# Nanobody variants against the Drosophila Sin1 CRIM domain

The target is the CRIM domain of stress-activated MAP kinase-interacting protein 1 from Drosophila melanogaster.

Target sequence: QSQLTEQLAKSPKQAQNRFIEFARFDGTSQVGMQTKRINVFLNMLPEPDRNYPLKICVVATAKIQEVIGFVCYRTSLQYPDVPLKSLQHYALYMTEDNDDMEDFPPLDNREPCSKFGFSQLTLAER

Starting nanobody, numbered sequentially along the chain: EVQLVESGGGLVKPGGSLRLSCAASGFTFSGYIMAWFRQAPGKEREFVSAISTEDKRRYVDSVKGRFTISRDNAKNSLYLQMNSLRAEDTAVYYCAAYGTSAPDIDSASYWGQGTLVTVSS

In silico complex, binder last:
Amino acid sequence: QSQLTEQLAKSPKQAQNRFIEFARFDGTSQVGMQTKRINVFLNMLPEPDRNYPLKICVVATAKIQEVIGFVCYRTSLQYPDVPLKSLQHYALYMTEDNDDMEDFPPLDNREPCSKFGFSQLTLAER
Amino acid sequence: EVQLVESGGGLVKPGGSLRLSCAASGFTFSGYIMAWFRQAPGKEREFVSAISTEDKRRYVDSVKGRFTISRDNAKNSLYLQMNSLRAEDTAVYYCAAYGTSAPDIDSASYWGQGTLVTVSS
Repeated sequence: QSQLTEQLAKSPKQAQNRFIEFARFDGTSQVGMQTKRINVFLNMLPEPDRNYPLKICVVATAKIQEVIGFVCYRTSLQYPDVPLKSLQHYALYMTEDNDDMEDFPPLDNREPCSKFGFSQLTLAER
Repeated sequence: EVQLVESGGGLVKPGGSLRLSCAASGFTFSGYIMAWFRQAPGKEREFVSAISTEDKRRYVDSVKGRFTISRDNAKNSLYLQMNSLRAEDTAVYYCAAYGTSAPDIDSASYWGQGTLVTVSS
């Protein structure tokens, strides 16, 4: 269980964060657990922020749906003025940057992220 | 019946090159996303590269700039040009086809039998 999750849950900002439950998938302080580092472009951000990936580390057993939730959580912290929809409105796509995401189908929400070797993703509305 | 048949594997010294081929039959090749995976001794099968029906290409970070995926829909063939080979590229390489799914280990419609690549000094 992440120390970051515990610390963030105690602040007033955390009491209002609707994605806080996904903070537990943070892999950065996990001992003895397999983790996966992913770069995620955020398609809902305005330029120029859309062009720079959010760099995350997640527990390898997290399902893609849970990774989406964690990305939304991290986005809400770094970009608090950007309105986010509920996580079912988003999908993760294989991409080299914030382009061409429509050339591959979205990652399956039910699968663990460890099943995908590709680490450059875009979060976008379906 | 569907077949994916890989060829072109072999023994090569570090820094060398190989070109892998995957001949497909029994399905509409042009309608499938195609991918290469590899499995090193004692390890799980891992993603290497994918090519969409619109020729968009994706690569795992460790092979970017060294490997090039391509397809020839007229010949129902998938290729992987591997340059600047390293010992860690040693593996059995597998061709895979995907109808509606992003390329992951469990969602392939079809797999080939594999071709062995050994990179040894």

All structures and effects here are computed rather than measured, and come from comparing how a structure prediction model scores each interface.

## 1. Glu54→His

Glu54→His in CDR2 is predicted to be neutral. The glutamate has no stable partner, whereas histidine hydrogen-bonds to target Asp103, and binder Lys56 gains a salt bridge to target Asp100. These polar contacts bring no net gain, perhaps because they compete with water. The starting design remains the template, the best design so far, on which the next variant is built.

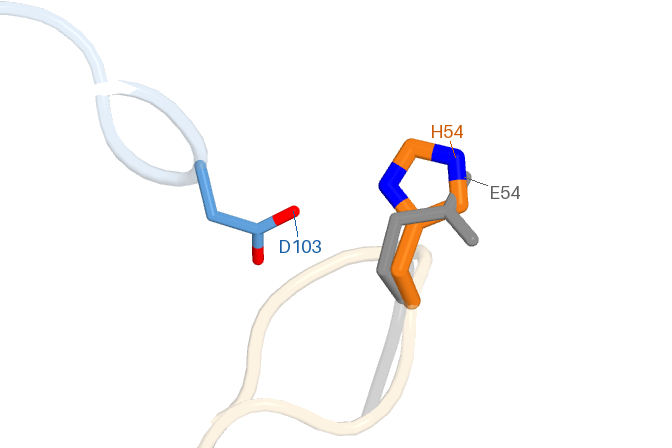
Glu54→His beside target Asp103, with the old side chain in gray, the new one in orange and the target in blue. Only one of the repeated predictions is pictured each time, with dashes for its possible hydrogen bonds; only those that persist from model to model count as bonds in the text.

## 2. Arg58→Tyr/Thr100→Phe

Arg58→Tyr/Thr100→Phe is slightly superior by the score and becomes the template. In CDR2, Arg58 lies against target Met94, Thr95, Glu96, Phe104 and Phe118. Tyrosine keeps these neighbours and trades a hydrogen bond to the backbone of target Asp100 for one to the backbone of Gln120. In CDR3, residue 100 only grazes target Pro105 before and after.

An aromatic ring with a polar tip plausibly suits the largely hydrophobic patch around position 58, but the two mutations' contributions cannot be separated here.

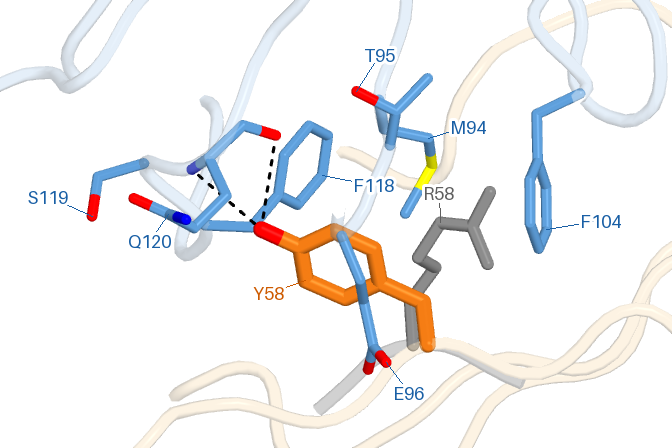
Arg58→Tyr with target Met94, Phe104, Phe118 and Gln120.

## 3. Ser52→Asn/Asp106→Asn

Ser52→Asn/Asp106→Asn is expected to reduce affinity, so the template stays. In CDR2, Ser52 rests against target Asp103 and Phe104; asparagine keeps the Phe104 contact and hydrogen-bonds to the Asp103 backbone. In CDR3, Asn106 gives up the aspartate's salt bridge to target Lys115 and hydrogen-bonds to Glu111 instead. Binder Lys56 also loses its salt bridge to target Asp100. The lost ion pairs may explain the decline, though either mutation could be responsible.

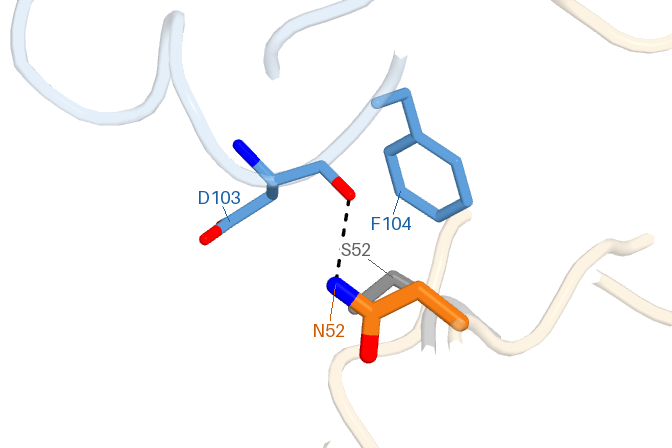
Ser52→Asn beside target Asp103 and Phe104.

## 4. Asp104→Ala

Asp104→Ala in CDR3 is predicted to be beneficial and is carried forward. The aspartate touches target Lys115 and Phe116, but its carboxylate sits near the negative charge of target Glu111. Alanine keeps both contacts without the charge, and binder Ile105 now reaches Lys115 too. Relief of electrostatic repulsion is the likely reason for the gain.

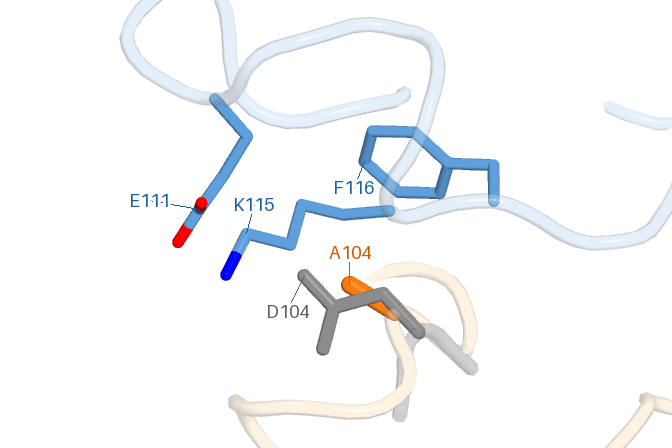
Asp104→Ala with target Glu111, Lys115 and Phe116.

## 5. Pro103→Phe

By the score, Pro103→Phe in CDR3 is inferior, and proline is retained. Proline sits against target Met94 and Phe118. Phenylalanine additionally reaches target Pro105, Leu107 and Phe116, and its backbone hydrogen-bonds to those of Pro106 and Asp108. However, binder Phe47, Lys56 and Tyr58 lose touch with target Gly117, Phe104 and Gln120, respectively. The larger ring may shift the whole nanobody, or the loop may need proline's rigidity.

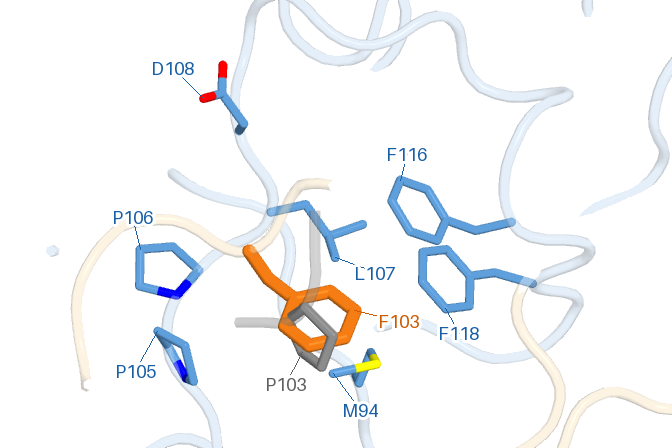
Pro103→Phe, with the old binder overlaid on the new pose, among target Met94, Pro105, Leu107, Phe116 and Phe118.

## 6. Ala104→Asn

Ala104→Asn is expected to leave affinity about unchanged, and the template keeps alanine. Both side chains touch target Lys115 and Phe116. Asparagine is close to aspartate in size but uncharged, so its matching alanine supports the inference that charge was the drawback of binder Asp104.

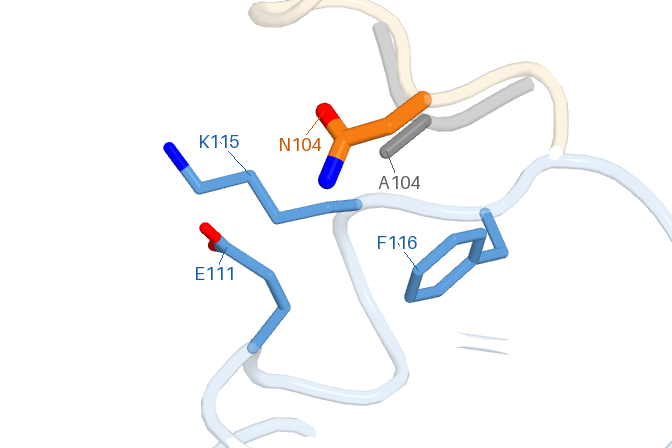
Ala104→Asn with target Glu111, Lys115 and Phe116.

## 7. Ala102→Met

The prediction for Ala102→Met in CDR3 is neutral, so it is not adopted. Alanine touches only target Leu107, while methionine also spreads over Met94, Phe104, Pro105, Phe116 and Phe118. Meanwhile, binder Tyr58 loses contact with target Phe104, and binder Lys56 loses its salt bridge. The added hydrophobic burial may simply be offset by these losses in CDR2.

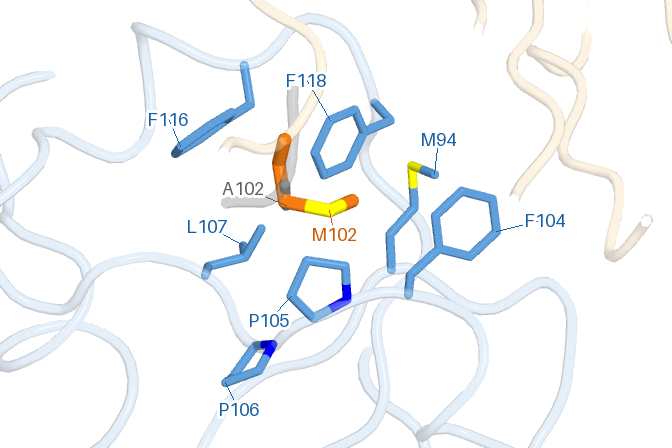
Ala102→Met among target Met94, Phe104, Pro105, Leu107, Phe116 and Phe118.

## 8. Tyr58→Ile

Tyr58→Ile is predicted to be deleterious and is dropped. Isoleucine still meets target Met94, Thr95, Glu96 and Phe104, but no longer reaches Phe118 or Gln120, and it has no hydroxyl for the hydrogen bond. Binder Pro103 also parts from target Phe118. Hydrophobicity alone seems insufficient here; tyrosine's reach and polar tip probably matter as well.

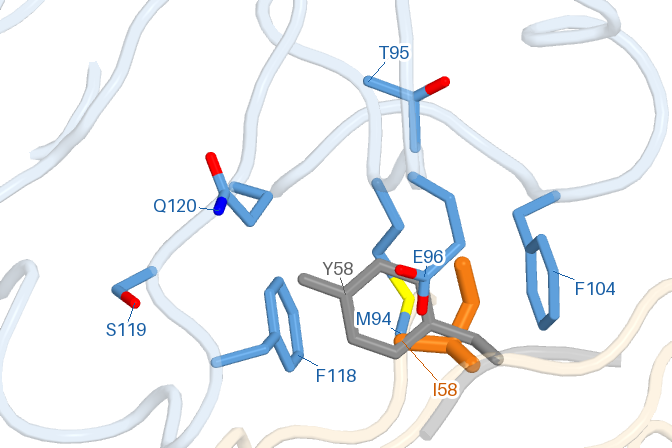
Tyr58→Ile with target Met94, Phe104, Phe118 and Gln120.

## 9. Ser52→Asn/Tyr58→Val

A large reduction in affinity is expected for Ser52→Asn/Tyr58→Val, and neither mutation is kept. Of tyrosine's target partners, valine retains only Met94 and Phe104. Asn52 preserves the hydrogen bond that serine makes to the target Asp103 backbone in this template, but otherwise fits less closely against that residue. Binder Lys56 loses target Asp100 and Phe104. Contacts thin out across CDR2, which may account for the drop, although each mutation's share is unclear.

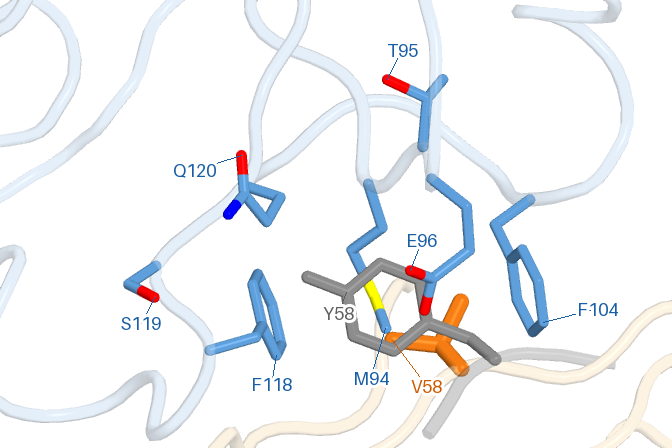
Tyr58→Val with target Met94, Thr95, Glu96, Phe104, Phe118 and Gln120.

## 10. Ala50→Tyr

Ala50→Tyr in CDR2 is predicted to be strongly deleterious, so alanine stays. Its methyl group lies directly against target Phe104. With tyrosine, the model cannot place the nanobody reliably, so there are no new contacts to interpret. Most likely the site has no room for a large ring.

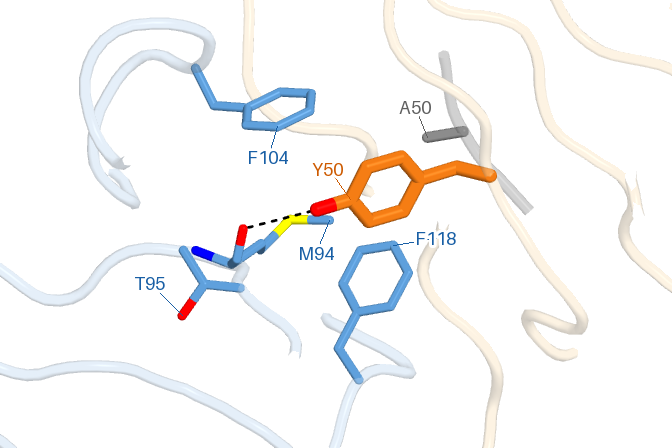
Ala50→Tyr with target Met94, Thr95, Phe104 and Phe118.

## 11. Ser101→Phe

Ser101→Phe in CDR3 scores as inferior to the template and is set aside. Serine only brushes target Pro105, whereas phenylalanine leans on Asp108. Binder Ala102 gains a backbone hydrogen bond to target Pro106, but binder Asp106 sits less closely against target Lys115. A carboxylate is a poor partner for a nonpolar ring, and accommodating the ring may disturb the loop.

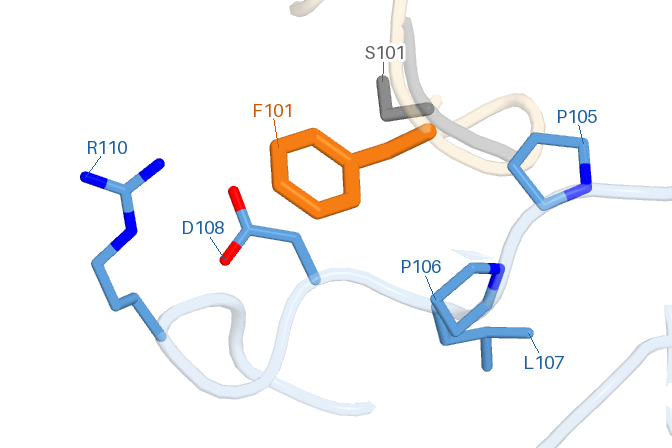
Ser101→Phe near target Pro105, Pro106, Leu107, Asp108 and Arg110.

## 12. Tyr58→Val/Ala104→Asn

Tyr58→Val/Ala104→Asn is expected to reduce affinity, leaving the template unchanged. Valine loses target Phe118 and Gln120, including the hydrogen bond, while Asn104 keeps alanine's contacts with target Lys115 and Phe116. Since Ala104→Asn alone is neutral, valine is the probable cause, in line with isoleucine at this position. The steeper decline in variant 9 then suggests that Asn52 carries its own cost.

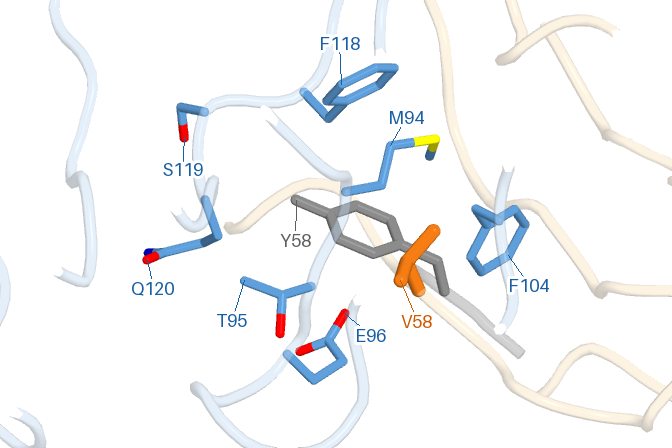
Tyr58→Val beside target Met94, Phe104, Phe118 and Gln120.

## 13. Ser101→Ile

Ser101→Ile is expected to enhance affinity, and this variant becomes the template. Like serine, isoleucine makes only glancing contact with target Pro105. Neighbouring binder Phe100 now settles against that proline, while binder Asp106 comes near the like-charged target Glu111. The mutated residue's own contacts do not explain the gain. One possibility is that its β-branched side chain, unlike serine or phenylalanine, favors a loop shape that positions Phe100.

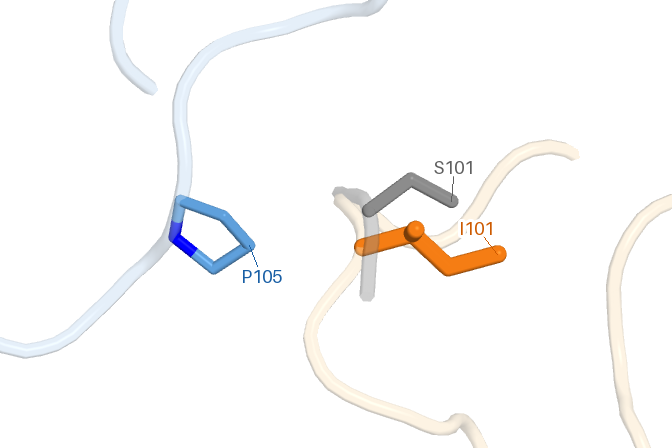
Ser101→Ile beside target Pro105.

## 14. Ser52→Asn/Arg57→Thr

The CDR2 pair Ser52→Asn/Arg57→Thr is predicted to be deleterious and is not kept. Position 57 stays peripheral: arginine skims target Glu96, and threonine skims Glu96 and Phe104. Asn52 hydrogen-bonds to the target Asp103 backbone but loses serine's close fit against that residue. Binder Lys56 loses its salt bridge, and Tyr58 and Pro103 loosen from target Gln120 and Phe118, respectively. Every variant containing Asn52 loses that salt bridge and scores worse, which implicates asparagine, although it is never tested alone.

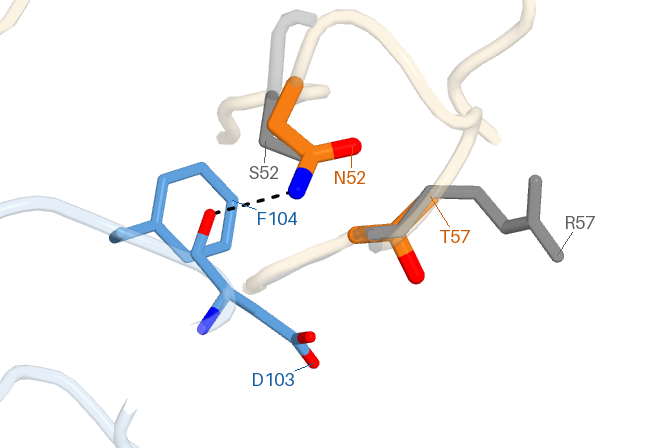
Ser52→Asn/Arg57→Thr with target Asp103 and Phe104.

## The final design and what the predictions favor

The best design is variant 13, which carries Arg58→Tyr/Thr100→Phe/Ser101→Ile/Asp104→Ala. It is far superior to the start by the score, and its interface is predicted with confidence.

Final sequence: EVQLVESGGGLVKPGGSLRLSCAASGFTFSGYIMAWFRQAPGKEREFVSAISTEDKRYYVDSVKGRFTISRDNAKNSLYLQMNSLRAEDTAVYYCAAYGFIAPAIDSASYWGQGTLVTVSS

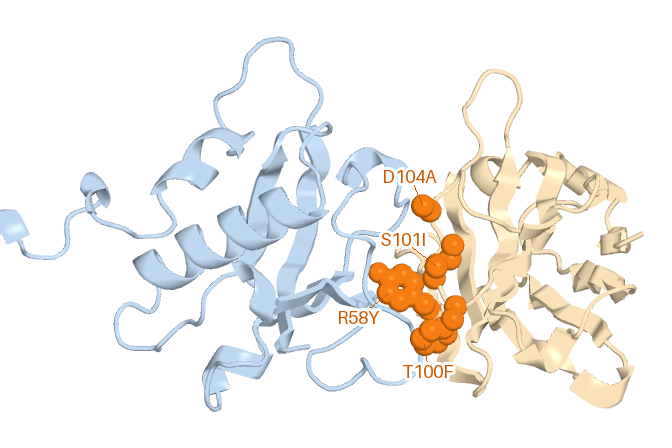
The whole final complex, with the target in pale blue, the binder in pale orange and side chains that differ from the start as orange spheres.

The predictions favor a binder that covers the hydrophobic surface formed by target Met94, Phe104, Pro105, Leu107, Phe116 and Phe118. In CDR2, they prefer tyrosine to shorter aliphatic residues at position 58, where it spans the patch and hydrogen-bonds to the target Gln120 backbone. Small side chains are favored against target Phe104, at binder position 50 and probably 52. Binder Ile33 and Phe47 also cover this surface, but are not varied.

In CDR3, the favored residues are proline at 103, an uncharged residue at 104 near target Glu111, and isoleucine at 101 beside Phe100. The best design also retains salt bridges from binder Lys56 to target Asp100 and from binder Asp106 to target Lys115, though neither is tested in isolation.

The models argue against bulky aromatics at binder positions 50, 101 and 103, a negative charge at 104, and probably asparagine at 52. They give no reward for extra contacts that come at the expense of existing ones.